# Substitutions at the interface of a nanobody and CodY

The target is the global transcriptional regulator CodY, from Bacillales.

Target sequence: MILARLEEQFHDDDLILGEYGATVVGMEILREKAEEIEDEARSKAVVQMAISSLSYSELEAIEHIFEELNGKEGLLVASKIADRVGITRSVIVNALRKLESAGVIESRSLGMKGTYIKVLNDKFLFELEKLKNN

Starting nanobody, numbered sequentially along the chain: QVQLQESGGGLVQAGGSLRLSCAASGSISNIYLSTWYRQAPGKQREWVATMLSNGAKYYASSVEGRFTLSRDNAKNTVYLQMNSLKPEDTAVYYCNLWGRSIDYWGQGTQVTVSS

Predicted complex (target, then binder):
């Protein structure tokens, strides 16, 4: 299956390979394409698994958290979101912990200033936005 | 392994200025948070200021307007400019660099502000 998709994406390079048989250059291009496809699929699968591990309340919390986060990193006050949305701080903490365990984000408490959050998996925000639009 | 060396501490009269430096032995490009803490004798460690990798800066209310964070990536160094110093600022100042779940700490530099 992956090879079939790679060959389809490698369609524009078939002229090089078909003209004089396989070459070292053509083989390296195929290897690079396969690695890119595998990396993207792995990244997406990690995010989908992490999101599927969240309870309904935890997913709702995550949607609000990342709505308020400006870009891929920032400082967030979890109690302020908890109060506004009507969820407990423990639901927020557990949701962030699950995402961090999956390698989707990294976080650190700064005490009274809030929690620093950095998104590590670049597929995360796209997958989250898809859920909001459904 | 990154090692940190703080410098720039010393004795200064109230109202004076000091600039603390935190020099890293390696690249700080993977550092997400750059933080200064301070600890006076017999007191708990106090957060002073933090700078995010995107350049956003946050200060404790007791130092805001007087202290300024900056960073020089070419020198792998973080700075804390301390102006209008008060006797209450007397403490050992610690540099902390954090990223990718790893903490780096310096040994501390003494700042003493005489009245």
């Amino acid at each position: 299956m992956i090879l079939a998709r790679l060959e389809e994406q490698f369609h524009d390079d078939d002229l090089i390979l078909g003209e004089y048989g396989a070459t070292v250059v053509g083989m390296e291009i195929l290897r690079e394409k396969a690695e890119e496809i595998e990396d993207e699929a792995r990244s997406k699968a990690v995010v989908q698994m992490a999101i599927s591990s969240l309870s309904y309340s935890e997913l709702e919390a995550i949607e609000h958290i990342f709505e308020e986060l400006n870009g891929k990193e920032g400082l967030l006050v979890a109690s302020k979101i908890a109060d506004r949305v009507g969820i407990t701080r423990s639901v927020i903490v557990n949701a962030l912990r699950k995402l961090e365990s999956a390698g989707v984000i990294e976080s650190r408490s700064l005490g009274m200033k809030g929690t620093y959050i950095k998104v590590l998996n670049d597929k995360f925000l796209f997958e989250l936005e898809k859920l909001k639009n459904n | 392994q990154v090692q940190l060396q703080e410098s720039g501490g010393g004795l200064v009269q109230a109202g004076g200025s000091l600039r603390l430096s935190c020099a890293a032995s390696g690249s700080i490009s993977n550092i997400y948070l750059s933080t200064w803490y301070r600890q006076a004798p017999g007191k708990q460690r106090e957060w002073v200021a933090t700078m995010l990798s995107n350049g956003a800066k946050y200060y404790a209310s007791s130092v805001e307007g007087r202290f300024t964070l900056s960073r020089d990536n070419a020198k792998n160094t973080v700075y804390l400019q301390m102006n209008s110093l008060k006797p209450e600022d007397t403490a050992v100042y610690y540099c902390n660099l954090w990223g990718r779940s790893i903490d780096y700490w310096g040994q501390g530099t003494q700042v003493t502000v005489s009245s």

All structures and changes in binding described here are computational predictions rather than experimental observations.

## 1. D103N

The first trial replaces D103, a nanobody CDR3 residue that forms a salt bridge with target R108, with asparagine. Predicted binding is reduced, and the starting sequence remains the working design. The variant cannot be placed reliably on CodY, so its contacts are unknown. Because asparagine keeps roughly the shape of aspartate without its charge, the likely cause is lost attraction to the arginine.

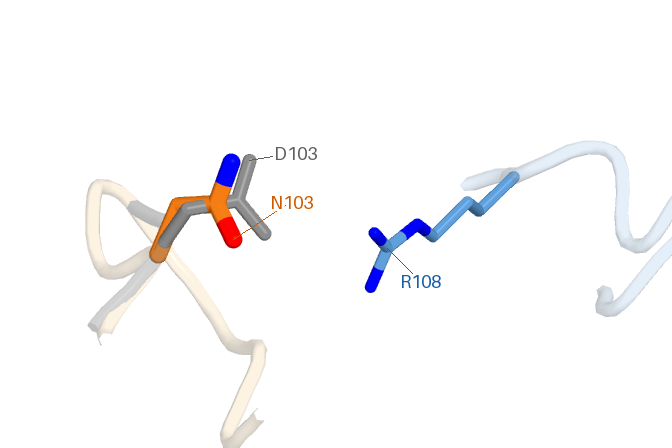
D103N beside target R108, with the old side chain in gray, the new one in orange and the target in blue. Dashes in these pictures mark polar contacts in a single prediction; some don't hold up in repeat predictions, and the text doesn't count them.

## 2. L52F and S53A

Two CDR2 residues change together: L52, which rests against target G74 and Y116, and S53, which hydrogen bonds to target E73. The pair is predicted to be highly damaging and is discarded. No dependable binding geometry emerges, and the effect of adding an aromatic ring cannot be separated from that of removing a hydroxyl.

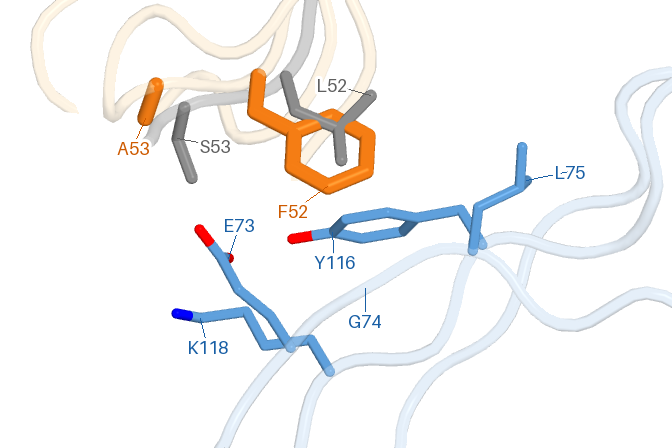
L52F and S53A with target E73, G74, L75, Y116 and K118.

## 3. N54V

In CDR2, N54 lies against target E73 and shares a backbone hydrogen bond with it. Substituting valine is expected to reduce affinity sharply, so asparagine stays. The modelled complex is uncertain, but a branched, nonpolar residue may suit neither the loop's conformation nor the neighbouring carboxylate.

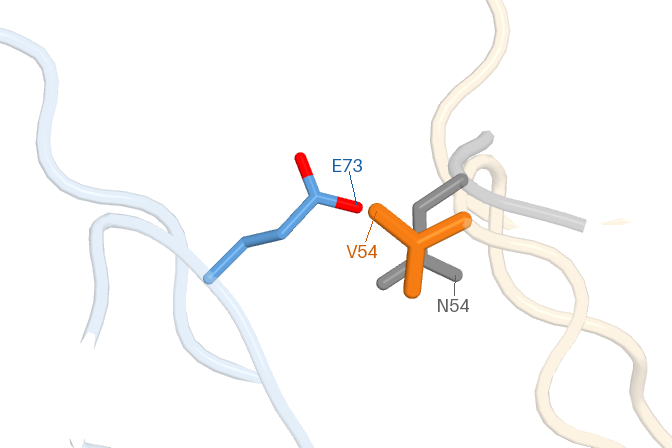
N54V next to target E73.

## 4. W98I and G99A

The CDR3 residue W98 spreads across target E106, S107, R108 and Y116, while the adjacent G99 only grazes E106. With isoleucine and alanine in their places, predicted binding is greatly reduced, and neither is kept. The new contacts cannot be assigned. Isoleucine may cover too little of the target's strands, or alanine may restrict a backbone that needs glycine.

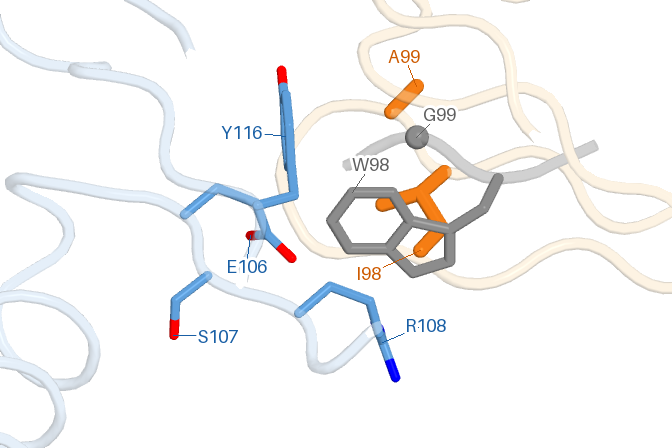
W98I and G99A with target E106, S107, R108 and Y116.

## 5. Y32F and D103T

Y32F removes the hydroxyl from a CDR1 ring that contacts target Y116 and K118, and D103T replaces the CDR3 partner of target R108. Together they are predicted to be very damaging, leaving the working design as it was. Although no trustworthy complex is available, the loss of charge at position 103 could contribute, as in trial 1.

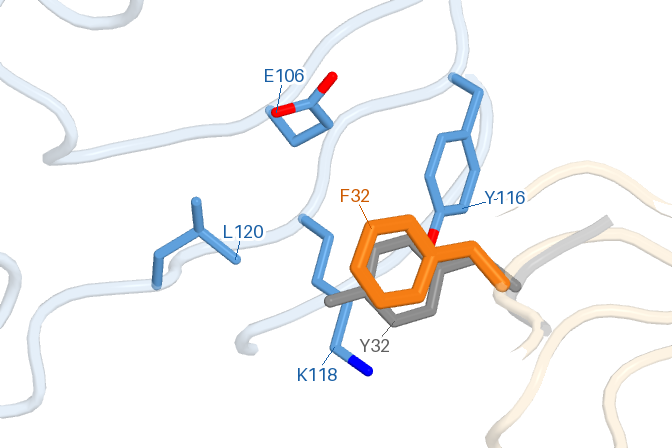
Y32F among target E106, Y116, K118 and L120.

## 6. Y32D and S53Y

Here aspartate replaces the nanobody tyrosine beside target Y116 and K118, while tyrosine replaces the serine bonded to target E73. Predicted binding is reduced, and the pair is set aside. The variant's placement is unresolved. An acid at position 32 might be repelled by nearby target E106, or a large ring at 53 might crowd E73.

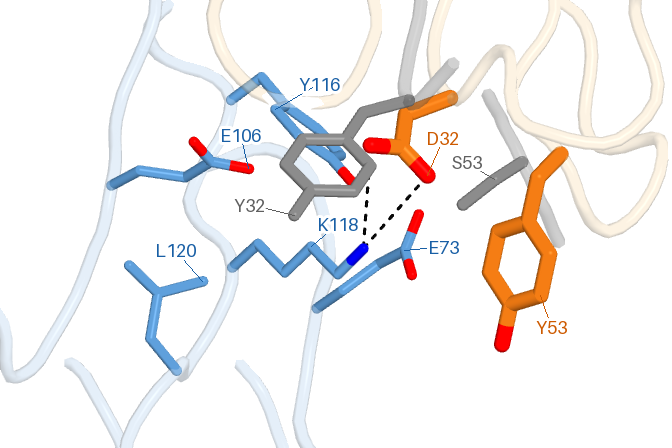
Y32D and S53Y with target E73, E106, Y116, K118 and L120.

## 7. L33P and G99S

This trial alters L33 in CDR1, which sits against target R108 and Y116, and G99 in CDR3, which lightly brushes target E106. The combination is expected to reduce affinity substantially and is dropped. With no credible arrangement to inspect, backbone strain is one possibility, since introducing proline and removing glycine both limit the shapes a loop can adopt.

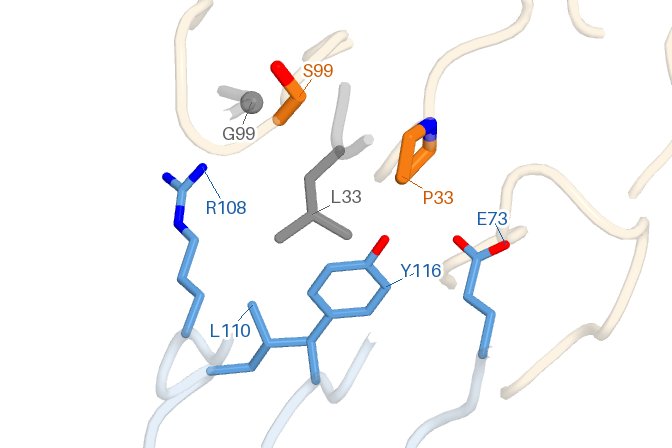
L33P and G99S with target E73, R108, L110 and Y116.

## 8. S101T

In CDR3, S101 is linked to target E106 by backbone and side-chain hydrogen bonds. Threonine retains the hydroxyl and adds a methyl group. The substitution is predicted to be strongly damaging, so serine is retained. The resulting contacts are too uncertain to explain so large an effect, though branching close to the backbone may disturb the loop.

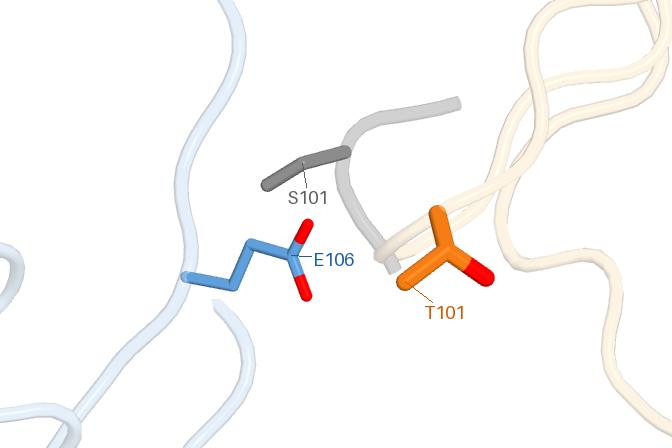
S101T laid onto the working design's pose, beside target E106.

## 9. L33M

Methionine replaces the CDR1 leucine that contacts target R108 and Y116. Predicted binding is reduced, and the working design keeps L33. The variant has no well-defined position on the target. Both residues are hydrophobic, which suggests that shape matters here and that leucine fits better than a longer, more flexible chain.

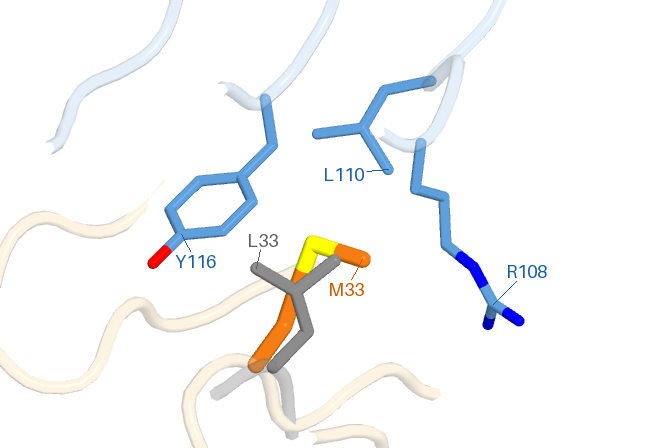
L33M with target R108, L110 and Y116.

## 10. R100H

R100, in CDR3, makes a backbone hydrogen bond to target E106. Its replacement with histidine is predicted to be tolerated, but offers no clear gain and is not carried forward. H100 makes the same bond, probably because a main-chain interaction can survive a change of side chain as long as the loop holds its position.

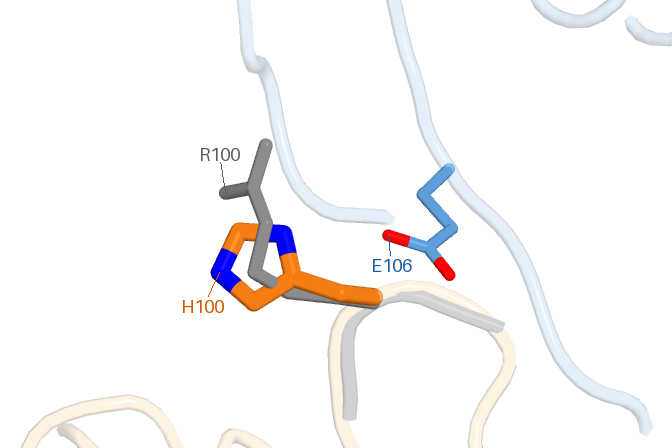
R100H next to target E106.

## 11. L52W and D103Y

Large aromatic residues enter at nanobody L52, which touches target G74 and Y116, and at D103, which pairs with target R108. These substitutions are expected to reduce affinity severely, and both are rejected. No reliable structure shows why. Tyrosine cannot preserve the salt bridge, and tryptophan may be too bulky, but neither effect is isolated.

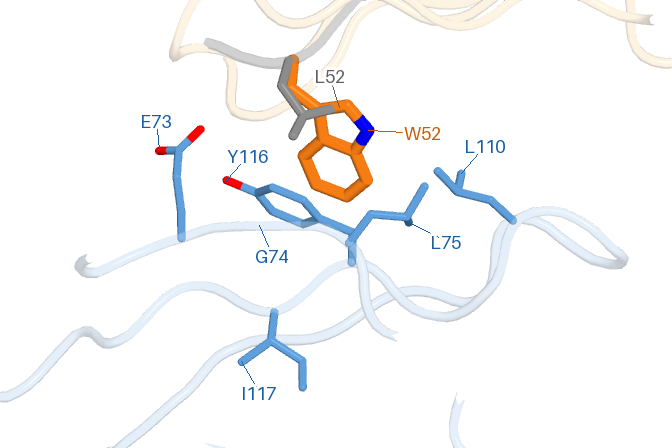
L52W laid onto the working design's pose, with target E73, G74, L75, L110, Y116 and I117.

## 12. N96A and D103E

Both substitutions affect CDR3 residues near target R108: N96 makes marginal contact with it, and D103 forms the salt bridge. Predicted binding is greatly reduced, so the working design stands. The binding geometry is unclear, but retaining a negative charge appears insufficient in this combination. The longer glutamate may misplace its carboxylate, or N96 may help support the loop.

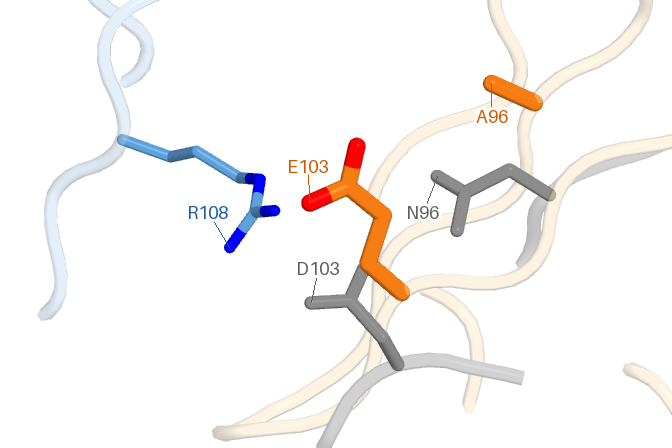
N96A and D103E around target R108.

## 13. L33I and S101T

Isoleucine replaces the CDR1 leucine against target R108 and Y116, and threonine again replaces the CDR3 serine bonded to target E106. The pair is predicted to be damaging and is not adopted. S101T could account for the loss, given trial 8. The penalty is milder than for S101T alone, a difference that the uncertain contacts leave unexplained.

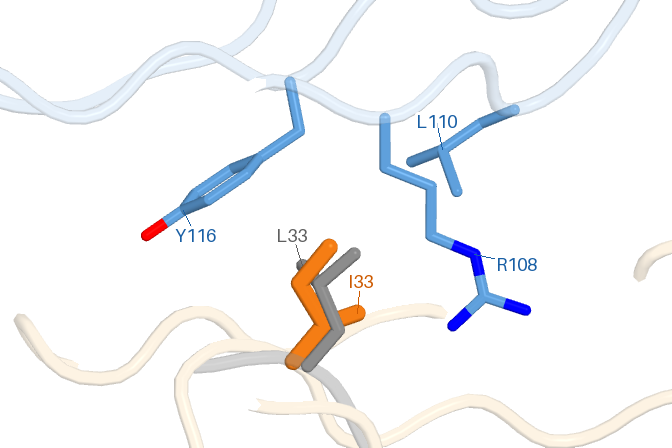
L33I with target R108, L110 and Y116.

## 14. Y32S and S53A

Two nanobody side chains shrink: Y32, whose ring lies against target Y116 and K118, and S53, which hydrogen bonds to target E73. Predicted binding is greatly improved, and this variant becomes the working design.

S32 hydrogen bonds to target E106 and K118 while still touching Y116, and A53 engages E73 through a backbone hydrogen bond. Meanwhile, nanobody S101 loses its bonds to E106, which suggests that they are dispensable in this setting. A small hydroxyl-bearing residue plausibly suits the charged E106 and K118 better than a bulky ring does, although this trial alone cannot divide the credit between the substitutions.

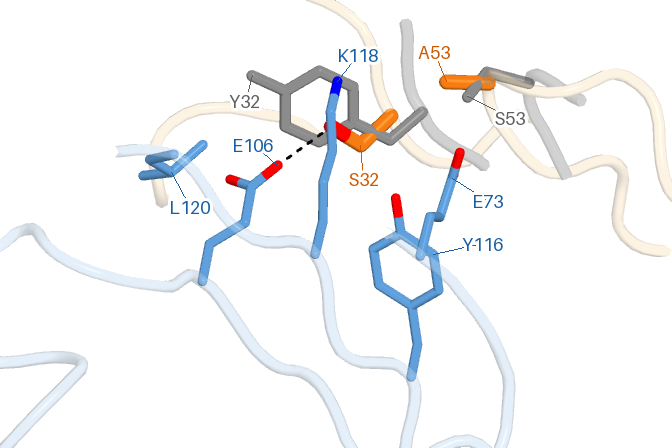
Y32S and S53A with target E73, E106, Y116, K118 and L120.

## 15. R100K

In the new working design, R100 retains its backbone hydrogen bond to target E106. Exchanging it for lysine, also positively charged, is expected to reduce affinity, and arginine stays. K100 scarcely reaches E106; in addition, nanobody S32 loses its bond to target K118, and W98 its contact with target S107. A shift in CDR3 may therefore spread across the interface, with charge alone unable to prevent it.

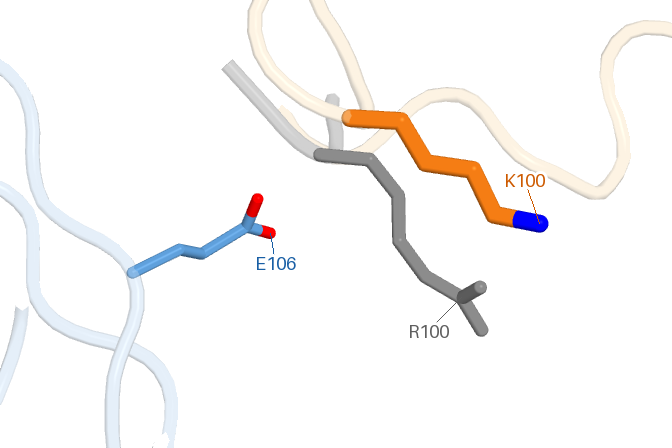
R100K next to target E106.

## 16. L33S and A53V

Serine replaces nanobody L33, which contacts target R108 and Y116, and valine replaces A53, whose backbone bonds to target E73. The change is predicted to be severely damaging and is discarded. The variant cannot be positioned with confidence. Lost hydrophobic contact at 33 and crowding at 53 are both plausible causes.

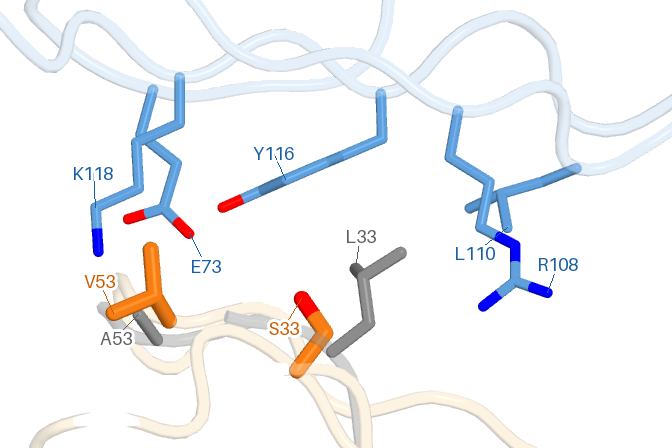
L33S and A53V laid onto the working design's pose, with target E73, R108, L110, Y116 and K118.

## 17. L52F

Phenylalanine is introduced on its own at CDR2 position 52, where leucine touches target G74 and Y116. The substitution is predicted to be advantageous and joins the working design. F52 keeps those contacts and extends to target E73, L75 and L110, while nanobody R100 gains contact with target L120. The ring probably covers this largely hydrophobic patch more completely.

This variant differs from that of trial 2 only in having serine rather than tyrosine at position 32. The predicted value of F52 with A53 thus depends on a residue in another loop.

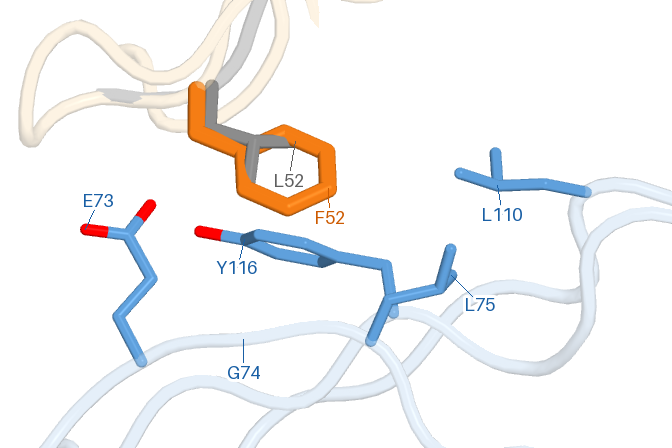
L52F with target E73, G74, L75, L110 and Y116.

## The final design and what the predictions favor

The best design overall carries Y32S, L52F and S53A. Its predicted binding is greatly improved over the start, and its interface is modelled with moderate confidence.

Final sequence: QVQLQESGGGLVQAGGSLRLSCAASGSISNISLSTWYRQAPGKQREWVATMFANGAKYYASSVEGRFTLSRDNAKNTVYLQMNSLKPEDTAVYYCNLWGRSIDYWGQGTQVTVSS

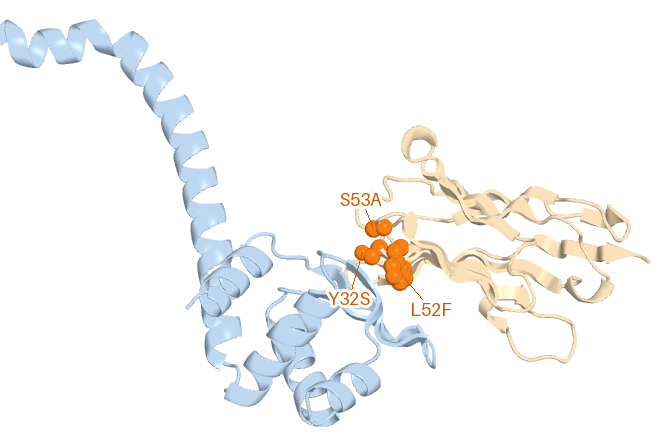
The final complex, with CodY in pale blue, the nanobody in pale orange and the side chains changed by Y32S, L52F and S53A as orange spheres.

The predictions favor a binder that surrounds target Y116 with well-fitted hydrophobic side chains: leucine at 33, phenylalanine at 52 and tryptophan at 98, the last varied only alongside G99. Nanobody W47 and Y58 add contacts with target K113 and L75, respectively, but remain untested.

Polar interactions border this core. A small serine at 32 bridges target E106 and K118, alanine at 53 and asparagine at 54 hold target E73 through backbone bonds, and aspartate at 103 pairs with target R108. Position 100 appears to need a residue that preserves the backbone bond to E106, as arginine does and as histidine does in the starting design.

The predictions argue against neutralizing nanobody D103, placing valine at 54 or threonine at 101, and combining F52 and A53 with tyrosine at 32. Even conservative substitutions such as L33M and R100K are expected to reduce affinity, so the favored side chains are those that match this surface in shape as well as chemistry.